User: The target is the His-Xaa-Ser system protein HxsD, from Burkholderiales.

Target sequence: MTTTVRPLLSGNIRKGSMPEIRFDSTLYSADTIKRALYRMSDRLSADIQTGDGCFICTLHFLPGKSPESIAYDVANFRKEVLDQDLREKIRTETESVRNLILAHAFSKTGLIADEQVSAH

Starting minibinder: MSEEERIAIIRAVLLKLFMKMYGKYAKDSRYRKIVIDVFLDFLEEVKDELERFLDPDTLEEFEKLVEEIKKAYEKDDREFDELMKEFEEELER

Computed backbone of the complex, before any changes:
Amino acid sequence: MTTTVRPLLSGNIRKGSMPEIRFDSTLYSADTIKRALYRMSDRLSADIQTGDGCFICTLHFLPGKSPESIAYDVANFRKEVLDQDLREKIRTETESVRNLILAHAFSKTGLIADEQVSAH
Amino acid sequence: MSEEERIAIIRAVLLKLFMKMYGKYAKDSRYRKIVIDVFLDFLEEVKDELERFLDPDTLEEFEKLVEEIKKAYEKDDREFDELMKEFEEELER
Repeated sequence: MTTTVRPLLSGNIRKGSMPEIRFDSTLYSADTIKRALYRMSDRLSADIQTGDGCFICTLHFLPGKSPESIAYDVANFRKEVLDQDLREKIRTETESVRNLILAHAFSKTGLIADEQVSAH
Repeated sequence: MSEEERIAIIRAVLLKLFMKMYGKYAKDSRYRKIVIDVFLDFLEEVKDELERFLDPDTLEEFEKLVEEIKKAYEKDDREFDELMKEFEEELER
């Protein structure tokens, strides 16, 4: 085992083995990982367990895939998790703006009338 | 406020949101696609939720903004960067 900088993140795959990929549960949500797995479902599947402050993903591949193809899919899975995490963060930034747009879109239907009555 | 003023405010709010997301992530072209995808989904969700309540001019503004972004993105990175500069200049007024 090398310095563990990336011992479980990518090329630790043996023929017939099931690679284990860990994600810090304070940095990623289970839903993010599930969405990434859904997007990769034609190439791999996984079991997700929690432990040690992480989501622990054990990846399964079809028999007979080359080690190179497996390494490629593992790398793509990691990239897909990052992609889904970013999408969720960006989506969260739209929440308050949705409320602001609602307020402006409906301003002539109610808000002005209430303020005019109250001002007296 | 006038209808014209409300539409301008909504456009400015949408552009500010988009430019914030773009400025935060646009250095990587992969992240640019994600920002655009999420923002366009957001625009369609807002339009669908409010379709019964928004006047036609406001709905048209959502559609115009969607089309501007898609058009620039489909062409190339340079044309997209030019659109972002135009948005930034619009917001400075």

Advisor: Every structure and binding effect here comes from computation rather than measurement.

User: So if I introduce M21F into the binder, does binding go down?

Advisor: Yes, predicted binding drops. Met21, on the binder's first helix, rests against target Ile90. A rigid aromatic ring may fit poorly there, but this mutant has no reliable pose to confirm that.

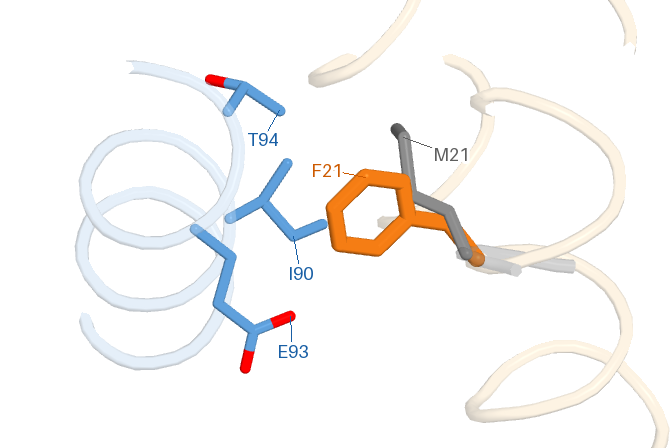
M21F near target Ile90, Glu93 and Thr94, with the old side chain gray, the new one orange and target residues blue. Throughout, dashed lines are the polar contacts of just the one model drawn; the description keeps to bonds found in a majority of the models.

User: Should I prioritize E49M when choosing which binders to make?

Advisor: No, deprioritize it; computed binding falls. Glu49, on the binder's second helix, forms a salt bridge with target Arg98. Methionine cannot supply that charge, a plausible cause, though the mutant's placement is uncertain.

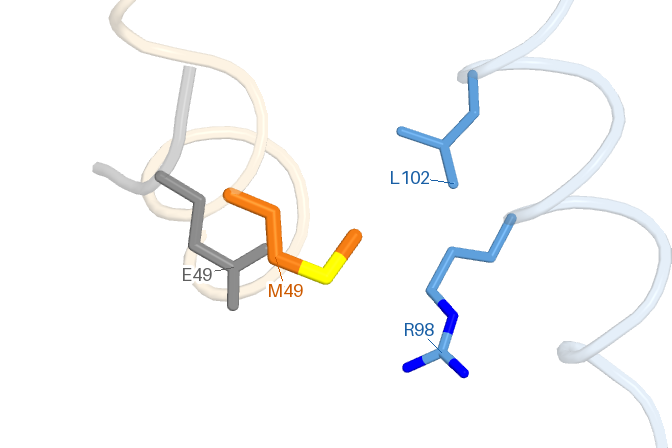
E49M beside target Arg98 and Leu102.

User: Were the binder to carry L14E, how would it fare?

Advisor: Likely far worse than the baseline, still the starting design. Binder Leu14, in helix 1, lies against target Ile101. No trustworthy pose emerges, but burying a carboxylate against that hydrophobic side chain is probably costly.

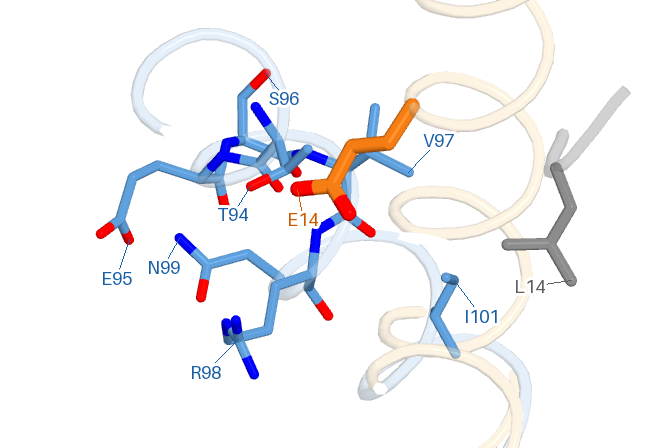
L14E laid onto the earlier design's pose, near target Val97, Arg98 and Ile101.

User: If I introduce M21E, does binding go down?

Advisor: Yes, it is predicted to drop. The pose shifts, and binder residue 21 leaves target Ile90 for Thr94 and Val97. The binder's N-terminal end gains contact with target Thr109 but loses its salt bridge to Lys108. A charge seems ill suited to the largely nonpolar surroundings of position 21.

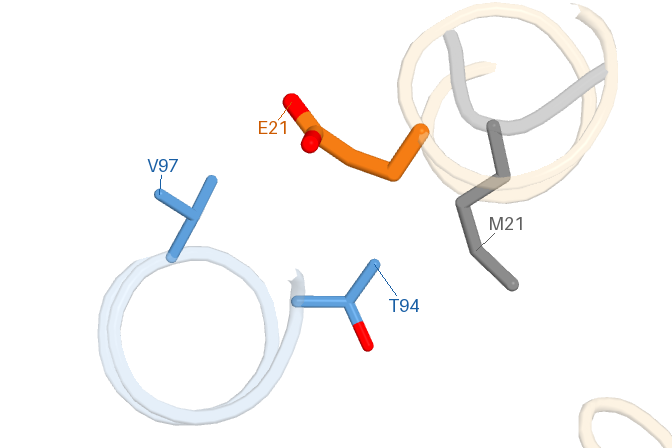
M21E near target Thr94 and Val97, with the old binder laid onto the new pose.

User: Should I prioritize M21L?

Advisor: Yes, predicted binding rises, and this becomes the baseline. Binder Leu21 keeps target Ile90 and also reaches Glu93. Binder Val35 joins in against Ile90, although the binder's Glu3 and Val13 lose target Lys108 and Leu100, respectively. Given the phenylalanine and glutamate results, this site appears to prefer a medium-sized aliphatic side chain.

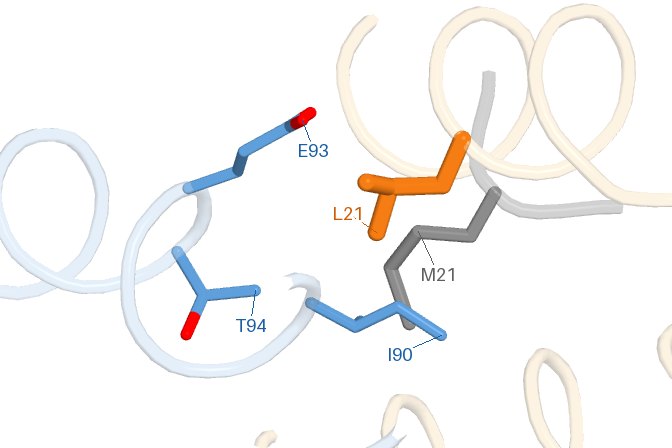
M21L beside target Ile90, Glu93 and Thr94.

User: How would F42W/L54M fare against that baseline?

Advisor: Likely worse. In binder helix 2, Trp42 keeps phenylalanine's contacts with target Thr94 and Arg98 and adds a hydrogen bond to Thr94. Binder loop residue 54 only grazes the target either way. The binder's Tyr25 and Val35 lose target Ile90, so the larger ring may disturb packing elsewhere, but neither replacement is tested alone.

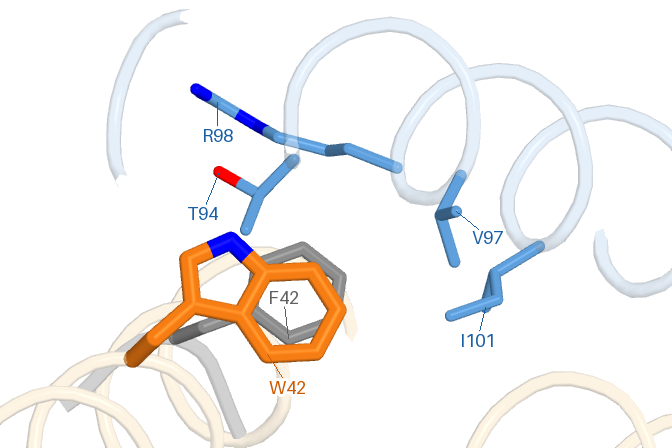
F42W among target Thr94, Val97, Arg98 and Ile101.

User: Does binding go down with R6V?

Advisor: No, it holds about steady in the predictions, and the baseline stays. Binder Arg6, early in helix 1, only brushes target His104 and Ala105, while valine sits against target Lys108. This peripheral position seems not to need its charge.

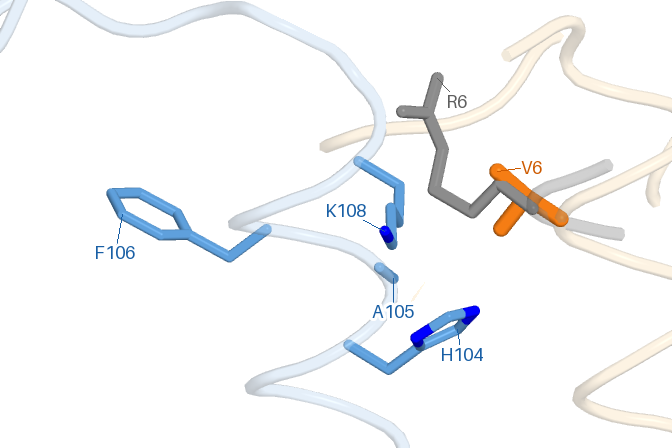
R6V near target His104, Ala105, Phe106 and Lys108.

User: Does D37T/F62L deserve priority?

Advisor: Not particularly; predicted binding is about the same, so neither replacement is kept. In binder helix 2, Thr37 gives up aspartate's salt bridge to target Arg87, and in helix 3, Leu62 loses a faint touch on target Ile101. New contacts from the binder's Arg6 and Ile10 to target His104 may compensate.

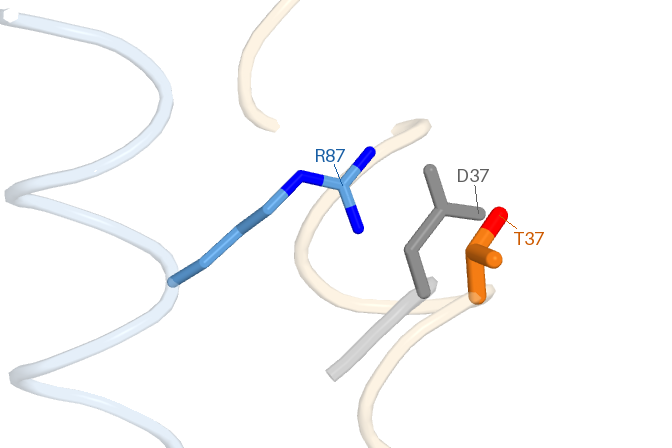
D37T beside target Arg87.

User: Were the binder to carry M1F/K20I, how would it compare?

Advisor: Likely worse than the baseline. The binder's first residue only skims the target before and after. In helix 1, Ile20 loses lysine's marginal contact with target Glu93, and binder Leu21 also parts from it. Removing a positive charge near that glutamate may matter, though the replacements' effects cannot be separated.

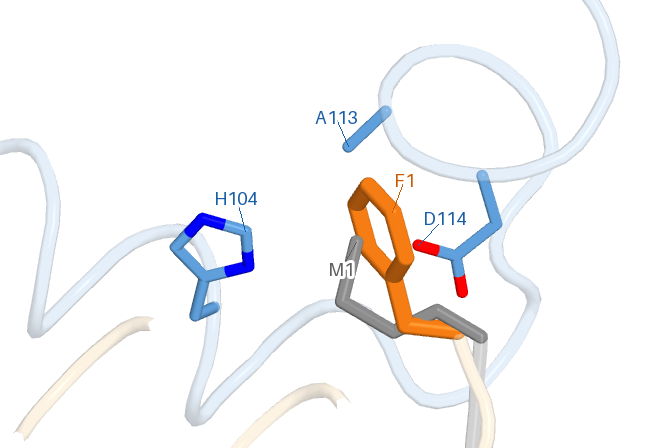
M1F near target His104, Ala113 and Asp114, with the old binder laid onto the new pose.

User: If I introduce F42Y/E49D, does binding go down?

Advisor: Yes, modelled binding drops. Binder Tyr42 adds backbone hydrogen bonding at target Thr94 and Arg98 but stops packing against Arg98. Binder Asp49 keeps the Arg98 salt bridge yet loses glutamate's contact with target Leu102. The lost packing, from either replacement or both, may outweigh the polar gains.

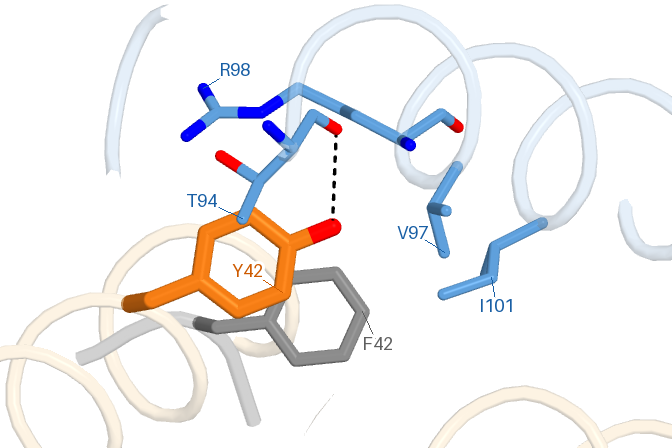
F42Y among target Thr94, Val97, Arg98 and Ile101.

User: Should V38D be among the binders I make first?

Advisor: No, predicted binding falls sharply. Val38, in binder helix 2, nestles against target Arg87 and Ile90. Aspartate might look like a partner for the arginine, but burying its charge probably costs too much. The mutant cannot be placed with confidence, so this remains an inference.

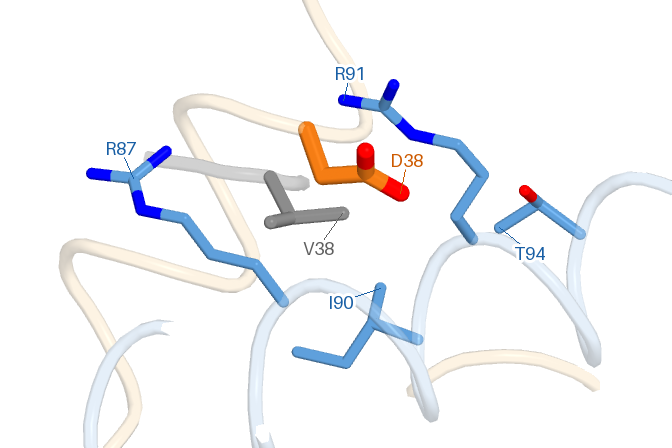
V38D near target Arg87, Ile90, Arg91 and Thr94.

User: How would a binder carrying R6Y/L14M fare?

Advisor: Likely worse than the baseline. Binder Tyr6 sits more fully against target His104 and Ala105 than arginine does and hydrogen-bonds to the target backbone, while binder Met14 keeps leucine's contact with target Ile101. However, binder Ile9 loses His104, and binder Leu50 loses target Leu102 and Ala105. Those losses may dominate, but neither replacement can be singled out.

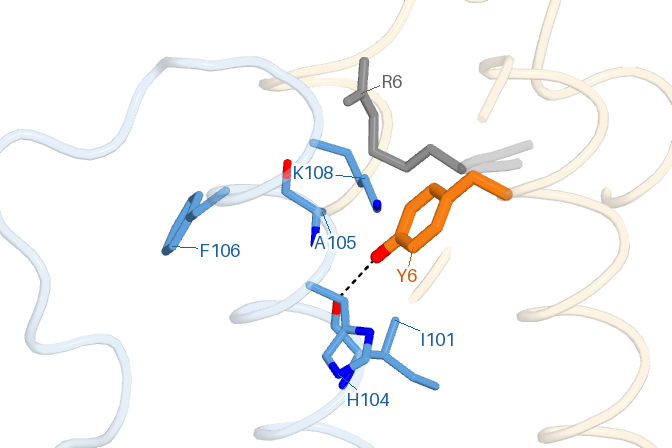
R6Y near target Ile101, His104 and Ala105.

User: So if I introduce V13I/D37E, does binding go down?

Advisor: No, predicted binding goes up, and both join M21L in the baseline. In binder helix 1, Val13 contacts target Ile101, whereas the larger Ile13 reaches Leu100 and His104. Binder Glu37 preserves the salt bridge to target Arg87. Each replacement adds reach while keeping its chemistry, and either could account for the gain.

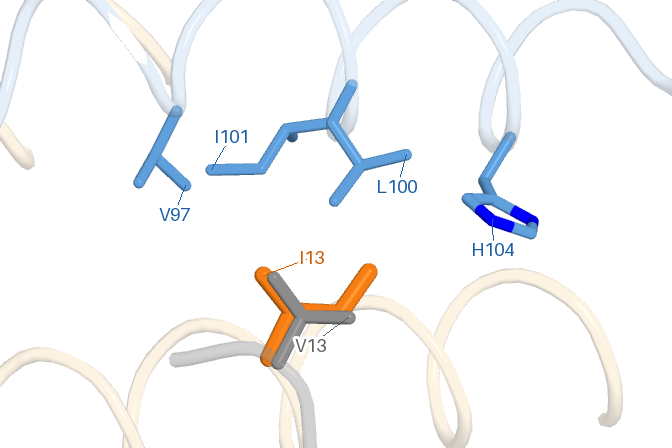
V13I among target Val97, Leu100, Ile101 and His104.

User: Should I prioritize L17E/E45Q?

Advisor: No, binding is expected to fall. In binder helix 1, Glu17 still lies against target Thr94 and Val97, but brings a charge where leucine offers a nonpolar surface. In helix 2, Gln45 loses glutamate's salt bridge to target Arg98. Both changes could hurt.

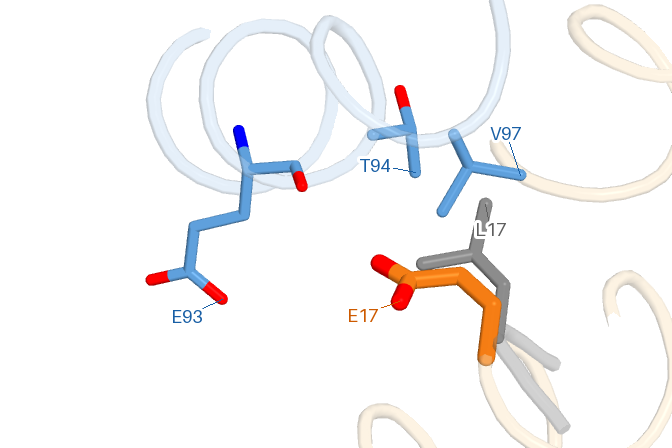
L17E beside target Glu93, Thr94 and Val97.

User: Were the binder to carry F42W/E45Q, how would it do?

Advisor: Likely far worse than the baseline. Binder Trp42 hydrogen-bonds to target Thr94 and trades packing on Arg98 and Ile101 for Val97, while binder Gln45 again lacks the salt bridge. Loosening both holds on Arg98 may explain the size of the drop.

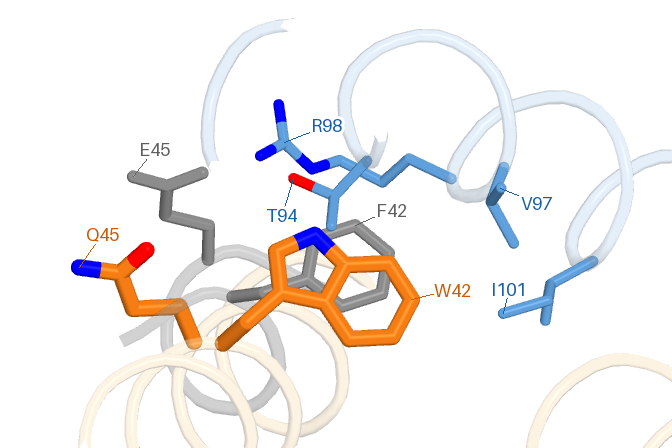
F42W/E45Q with target Thr94, Val97, Arg98 and Ile101.

User: Does binding go down if I introduce M19V/A26G?

Advisor: No, computed binding goes up, and this mutant becomes the baseline. Neither binder position, 19 in helix 1 or 26 in the following loop, touches the target consistently before or after. The contacts do not explain the gain.

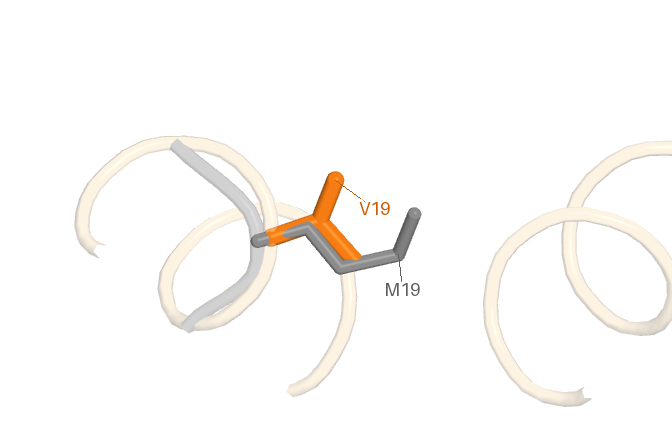
M19V, with the old binder laid onto the new pose and no target residue close enough to draw.

User: Is F18L worth prioritizing?

Advisor: No, predicted binding falls, so the baseline keeps Phe18. Neither side chain at this helix 1 position makes lasting target contact, though binder Lys24 stops packing against target Glu93. Phenylalanine may support the binder's own fold, but the contacts leave the cause open.

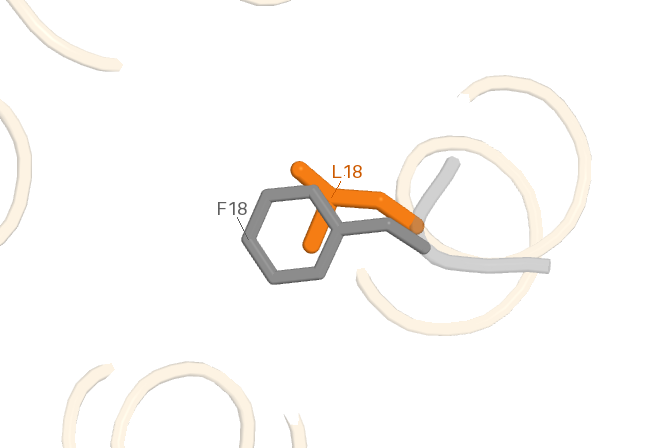
F18L, with no target residue close enough to draw.

User: Which design comes out best, and what does this target want?

Advisor: The best carries V13I/M19V/M21L/A26G/D37E. It is predicted to bind far better than the start, with moderate confidence in its modelled interface.

Final sequence: MSEEERIAIIRAILLKLFVKLYGKYGKDSRYRKIVIEVFLDFLEEVKDELERFLDPDTLEEFEKLVEEIKKAYEKDDREFDELMKEFEEELER

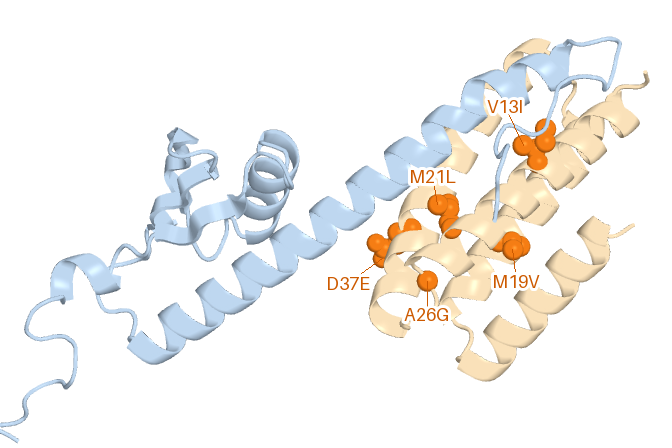
The final complex, with the target pale blue, the binder pale orange and side chains that differ from the start as orange spheres.

The predictions favor two binder helices covering the target's helical stripe of Leu86, Ile90, Thr94, Val97, Leu100 and Ile101. That contact rests on aliphatic side chains at binder positions 13, 14, 17, 21 and 38, with leucine the best tried at 21, and on phenylalanine at 42. Charges flank it: binder Glu45 and Glu49 pair with target Arg98, binder Lys20 and Lys24 with target Glu93, and binder Glu37 with target Arg87, though that last bridge appears dispensable. Away from the interface, they favor keeping binder Phe18 and adopting Val19 with Gly26.

They disfavor acidic residues on the binder's hydrophobic face, above all at 14 and 38, as well as phenylalanine at 21 and the removal of target Arg98's acidic partners. Tryptophan and tyrosine at binder position 42 also look unpromising despite their added hydrogen bonds, although each appears only alongside another replacement.